Biochemist: Which surface does the antibody cover on this C-type cytochrome from an unclassified Paenibacillus? Here are the starting sequences, numbered sequentially along each chain.

Target: MKAALKTASAALLLALLAGCGSGGERGATAIEGPEQAVKLYKQSCISCHGTDLKGRMGPDTDLHDVGARLSEPEIQRQIEQGGDSMPAFGERLTADEIRVLSSWLSGLGKSE

Starting Fv: VH: QVQLQQSGTELKKPGASVKISCKATGYTITDYFMEWIKQRPGHGLEWIGEIYAEFGVTNYNENFKGKATFTANTSSNTVYMQLSSLTSEDSAVYYCAREGGRNYFDYWGQGTLVTVSA VL: DIVMTQSQKFMSTSVGDRVSVTCKASQNISSYLAWYQEKPGQSPKTLIYSASKRFSGVPDRFTGSASGTDFTLTITNVQSEDLAEYFCQQGYSFPLTFGGGTKLEIK

Structural biologist: It covers a helical stretch around Lys42, Ile46 and Ser47, the following loop from Thr51 to Gly58, and a segment near Glu25. Heavy-chain aromatics lie against the helical part, while heavy-chain Glu35 and Glu50 form salt bridges with target Arg56. The structures and binding effects we discuss may be plausible, but all are computed, not measured.

Biochemist: What does heavy-chain Tyr52→Leu + Gly101→Tyr do?

Structural biologist: This candidate ranks lower than the start. In CDR-H2, Leu52 keeps the tyrosine's contacts with target Ile46 and Thr51 but loses Lys42. In CDR-H3, Tyr101 reaches target Glu25 and Lys54, where glycine made little contact. Losing the ring at 52 may outweigh that gain, though either edit could be responsible.

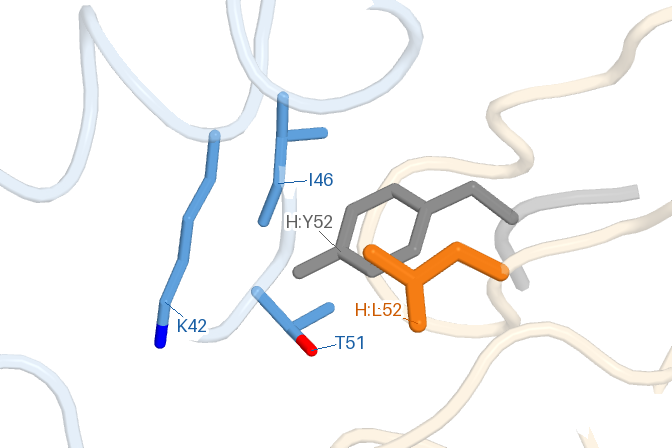
Heavy-chain Tyr52→Leu beside target Lys42, Ile46 and Thr51, with the old side chain gray, the new one orange and target residues blue. Here and below, any dashes link polar atoms that lie close in one sampled model; the text goes by what most predictions agree on, which may be fewer bonds.

Biochemist: And light-chain Tyr92→Ala?

Structural biologist: The predicted effect is neutral. This CDR-L3 tyrosine rests on target Gly58, whereas alanine only grazes Arg56 through Gly58, so the ring seems to contribute little.

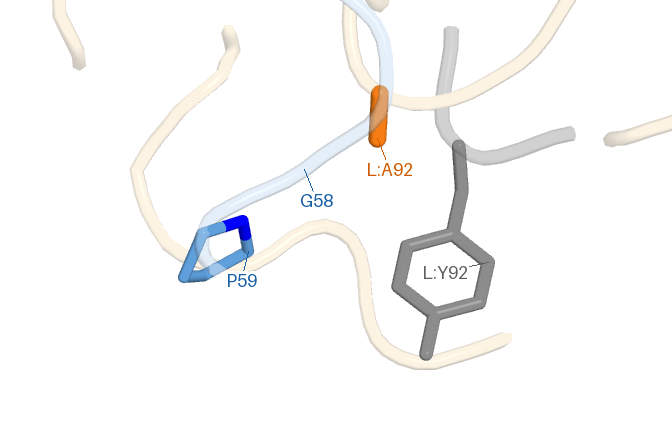
Light-chain Tyr92→Ala near target Gly58 and Pro59.

Biochemist: What about light-chain Ser30→His + Tyr49→Arg?

Structural biologist: It ranks level with the start. His30 in CDR-L1 lies against target Pro59, as serine did. Framework Arg49 still touches target Glu25 but lacks the tyrosine's hydrogen bonds. New salt bridges, from heavy-chain Glu99 to target Arg56 and heavy-chain Arg102 to target Asp62, may compensate.

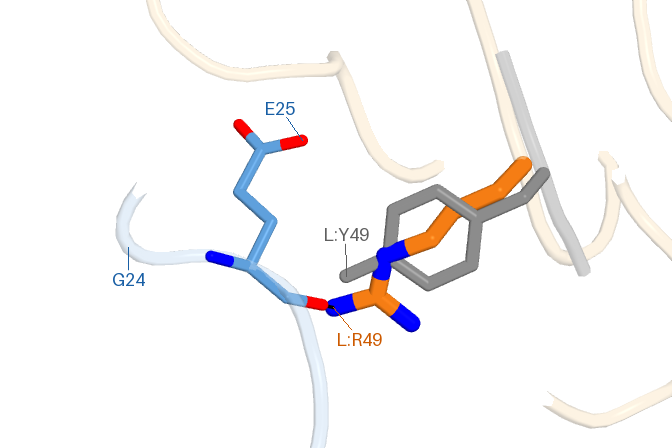
Light-chain Tyr49→Arg near target Gly24 and Glu25.

Biochemist: How does heavy-chain Phe33→Tyr + light-chain Ser30→Lys fare?

Structural biologist: It is a far poorer predicted binder, with no reliable pose to inspect. Phe33 in CDR-H1 ordinarily nestles among target Ile46, Ser47, Thr51 and Arg56, where an extra hydroxyl might not fit. I cannot separate that from putting lysine beside target Pro59.

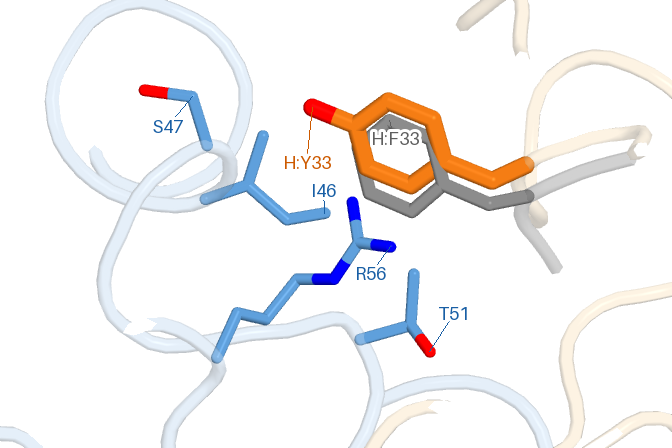
Heavy-chain Phe33→Tyr with target Ile46, Ser47, Thr51 and Arg56.

Biochemist: What happens with light-chain Phe94→Trp?

Structural biologist: The predicted effect is positive, making this the best design so far. Phenylalanine in CDR-L3 only brushes target Ser47 and Arg56, while tryptophan settles against Ser47 and Met57. The larger ring probably fills spare room. Heavy-chain Asn59 also gains a hydrogen bond to target Ser47, and heavy-chain Glu99 a salt bridge to Arg56.

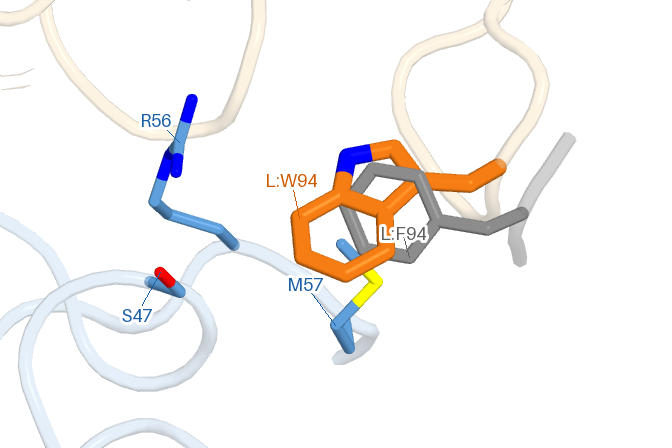
Light-chain Phe94→Trp with target Ser47, Arg56 and Met57.

Biochemist: On that background, what about light-chain Tyr92→Leu?

Structural biologist: The ranking is essentially unchanged, so tyrosine stays. Like alanine, leucine trades the contact with target Gly58 for glancing ones along that loop. Light-chain Ser30 also leaves target Pro59, without apparent cost.

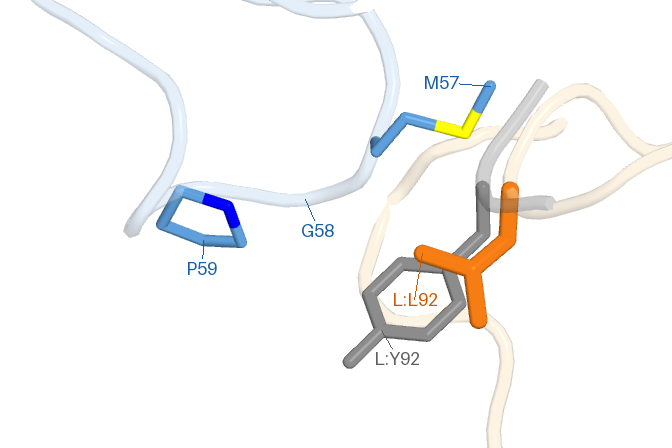
Light-chain Tyr92→Leu near target Met57, Gly58 and Pro59.

Biochemist: And heavy-chain Phe55→Tyr + Gly101→Gln?

Structural biologist: This ranks higher, and both edits join Trp94 in the best design so far. Tyr55 in CDR-H2 covers target Lys39, Lys42 and Gln43, just as phenylalanine did. Gln101 goes well beyond glycine's faint touch on target Asp52, contacting Glu25, Gly27 and Asp52 and hydrogen-bonding to Thr51. Heavy-chain Arg102 gains a salt bridge to Asp52. An amide suits this polar patch, but the credit belongs to the pair.

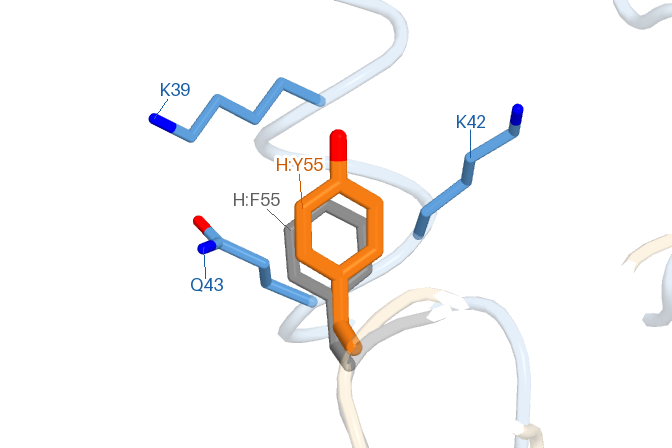
Heavy-chain Phe55→Tyr against target Lys39, Lys42 and Gln43.

Biochemist: What does light-chain Tyr32→Gln do?

Structural biologist: It gives a better predicted binder and becomes the best design so far. By this stage the CDR-L1 tyrosine simply leans on target Gly58, whereas glutamine hydrogen-bonds to the backbone of both Arg56 and Gly58. A flexible amide seems well matched to exposed loop backbone. The pose shifts, with light-chain Tyr92 reaching target Met57 and light-chain contacts to Gly23 and Gly24 lapsing.

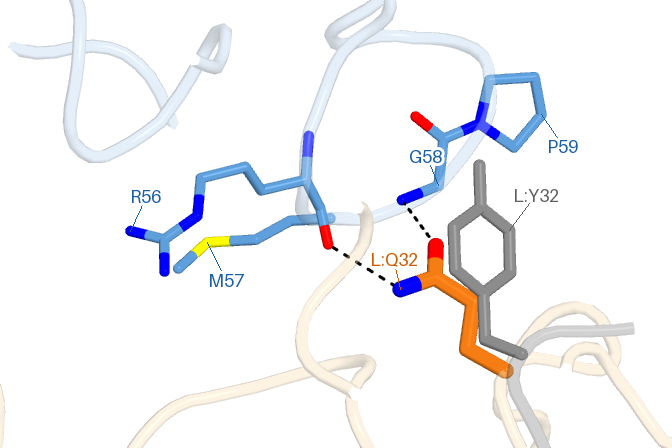
Light-chain Tyr32→Gln beside target Arg56, Met57, Gly58 and Pro59.

Biochemist: How about light-chain Trp94→Leu?

Structural biologist: The predicted effect is negative. Leucine retains target Met57 but loses Ser47, and the binder shifts. Like phenylalanine, it appears too small to span both residues, so tryptophan stays.

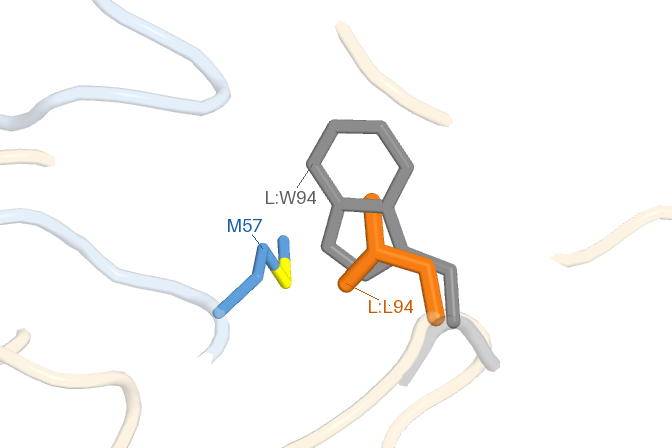
Light-chain Trp94→Leu near target Met57, with the old binder laid onto the new pose.

Biochemist: And heavy-chain Phe33→Leu + Val57→Lys?

Structural biologist: That ranks lower than the best design so far. Of the ring's partners, Leu33 keeps only target Arg56, losing Ile46, Ser47 and Thr51. Position 57 in CDR-H2 hardly meets the target with either side chain. Heavy-chain Asp31 gains hydrogen bonds to target Ala28 and Thr29, but heavy-chain Asn59 loses its bond to Ser47. I suspect the missing ring, although the edits are not separated.

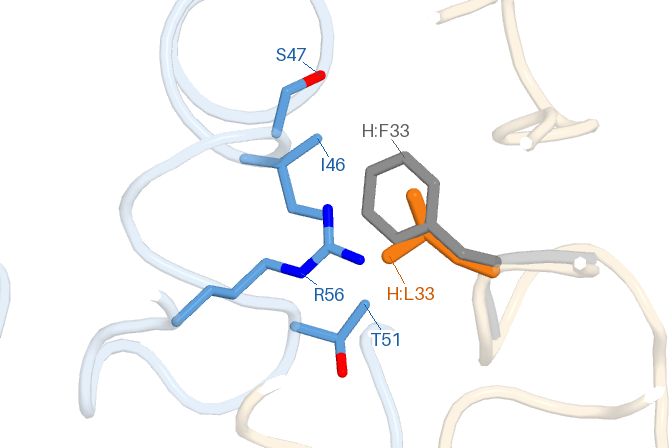
Heavy-chain Phe33→Leu with target Ile46, Ser47, Thr51 and Arg56.

Biochemist: What comes of heavy-chain Phe33→Gly + Tyr55→Trp?

Structural biologist: The predicted effect is strongly negative, and no dependable pose emerges. Glycine removes the ring that links the target's helix to Arg56, while tryptophan adds bulk where tyrosine met Lys39, Lys42 and Gln43. Either could disrupt the fit.

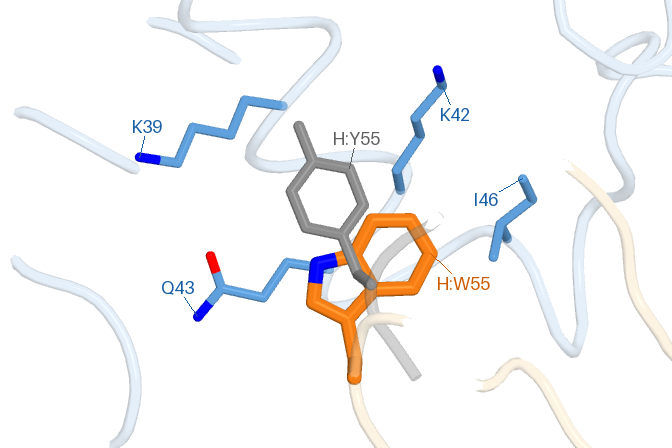
Heavy-chain Tyr55→Trp near target Lys39, Lys42, Gln43 and Ile46.

Biochemist: What about heavy-chain Tyr52→Asp + Asn103→Trp?

Structural biologist: This candidate ranks much lower, and its placement is uncertain. Aspartate puts a charge where a ring covered target Lys42, Ile46 and Thr51, an unpromising match for isoleucine. Tryptophan replaces a CDR-H3 amide that bonded to both the backbone and side chain of target Arg56. Their separate costs are unknown.

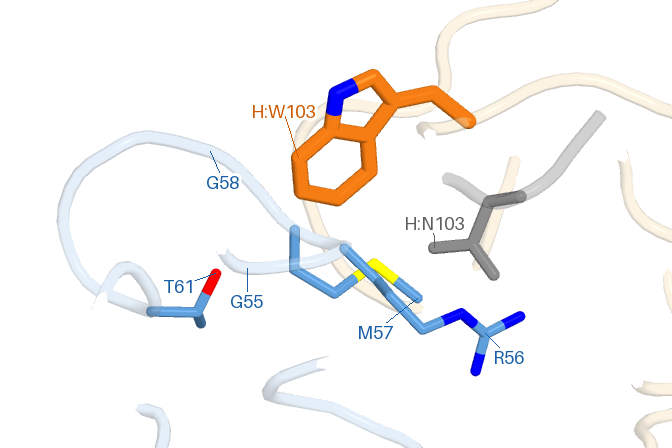
Heavy-chain Asn103→Trp near target Gly55, Arg56, Met57, Gly58 and Thr61.

Biochemist: And heavy-chain Asn59→Thr + Asn103→Tyr?

Structural biologist: It is a comparable predicted binder and is not carried forward. Thr59 in CDR-H2 loses the hydrogen bond to target Ser47. In a shifted pose, Tyr103 gives up the backbone bond to target Arg56 but keeps the side-chain bond and adds contact with Met57. Gains may balance losses, and position 103 evidently can accommodate a ring.

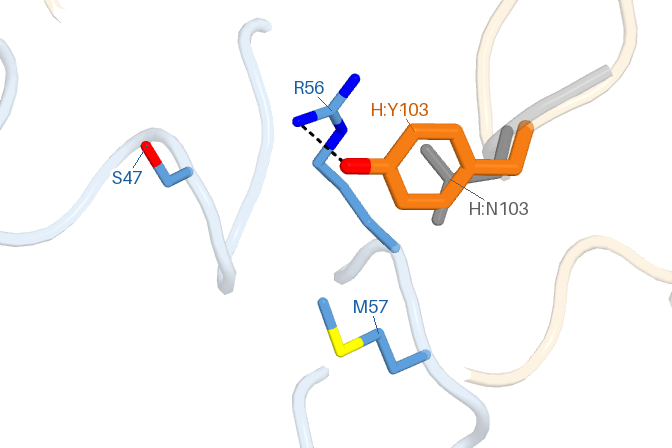
Heavy-chain Asn103→Tyr with target Ser47, Arg56 and Met57.

Biochemist: What does heavy-chain Tyr32→Asn do?

Structural biologist: The predicted effect is negligible, so tyrosine remains. This CDR-H1 residue initially hydrogen-bonded to target Gly27, but now only skims Gly27 and Thr51. Asparagine makes no lasting contact and the pose moves, yet there was apparently little to lose.

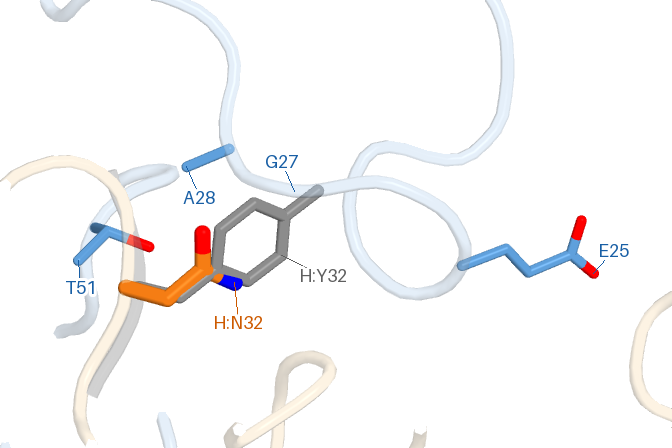
Heavy-chain Tyr32→Asn near target Glu25, Gly27, Ala28 and Thr51.

Biochemist: How does heavy-chain Tyr55→Gln + Arg102→Thr compare?

Structural biologist: It ranks far lower. Gln55 keeps target Lys42 and Gln43 but loses Lys39. Thr102 in CDR-H3 forfeits arginine's salt bridge to target Asp52 and its hydrogen bond to the Gly55 backbone. Short, uncharged threonine cannot reproduce that pairing, which plausibly explains part of the drop, though the lost ring may matter too.

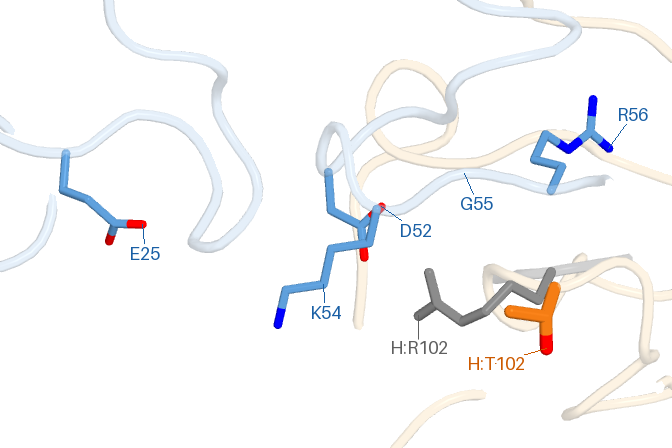
Heavy-chain Arg102→Thr near target Glu25, Asp52, Lys54, Gly55 and Arg56.

Biochemist: And light-chain Gln32→Thr?

Structural biologist: It is a poorer predicted binder, so glutamine stays. Both backbone hydrogen bonds, to target Arg56 and Gly58, disappear, leaving a faint touch on Gly58. Threonine is polar but probably too short. Together with tyrosine, it suggests that this position needs both reach and suitable bonding groups.

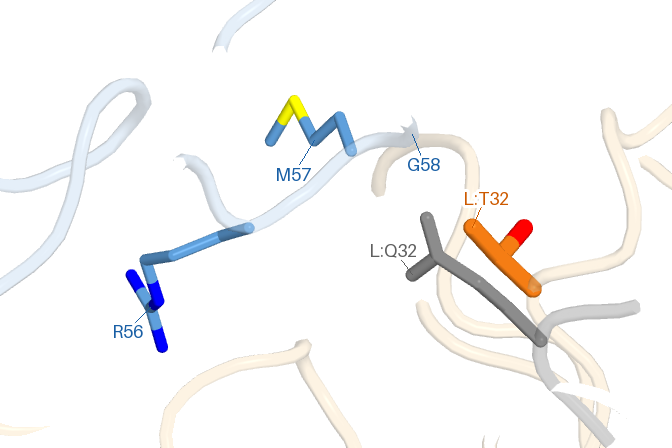
Light-chain Gln32→Thr beside target Arg56, Met57 and Gly58.

Biochemist: Which design comes out best overall?

Structural biologist: The one carrying heavy-chain Phe55→Tyr + Gly101→Gln and light-chain Tyr32→Gln + Phe94→Trp. It ranks far higher than the start, and its interface is predicted with confidence.

Final Fv: VH: QVQLQQSGTELKKPGASVKISCKATGYTITDYFMEWIKQRPGHGLEWIGEIYAEYGVTNYNENFKGKATFTANTSSNTVYMQLSSLTSEDSAVYYCAREGQRNYFDYWGQGTLVTVSA VL: DIVMTQSQKFMSTSVGDRVSVTCKASQNISSQLAWYQEKPGQSPKTLIYSASKRFSGVPDRFTGSASGTDFTLTITNVQSEDLAEYFCQQGYSWPLTFGGGTKLEIK

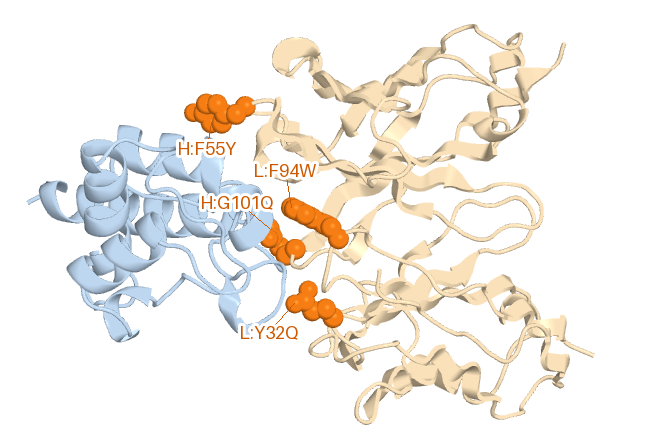
The whole final complex, with the target pale blue, the binder pale orange and side chains that differ from the start as orange spheres.

Biochemist: So what does this target want from a binder?

Structural biologist: The predictions favor aromatic cover over its helical stretch: heavy-chain Phe33 and Tyr52 around Ile46 and Thr51, heavy-chain Tyr55 over Lys39, Lys42 and Gln43, and light-chain Trp94 spanning Ser47 and Met57.

They also favor matched charges and hydrogen bonds. Target Arg56 pairs with heavy-chain Glu35, Glu50 and Glu99, and Lys42 with heavy-chain Glu54, although those acids are never varied. Heavy-chain Asn103 also bonds to Arg56, heavy-chain Gln101 and Arg102 engage Thr51 and Asp52, and light-chain Gln32 reaches the loop backbone.

Light-chain 92 and heavy-chain 32 appear tolerant. The clearest things to avoid are a smaller side chain at light-chain 94 and a short one at light-chain 32. The predictions also discourage replacing heavy-chain Phe33, Tyr52 or Arg102, though that evidence comes entirely from paired edits.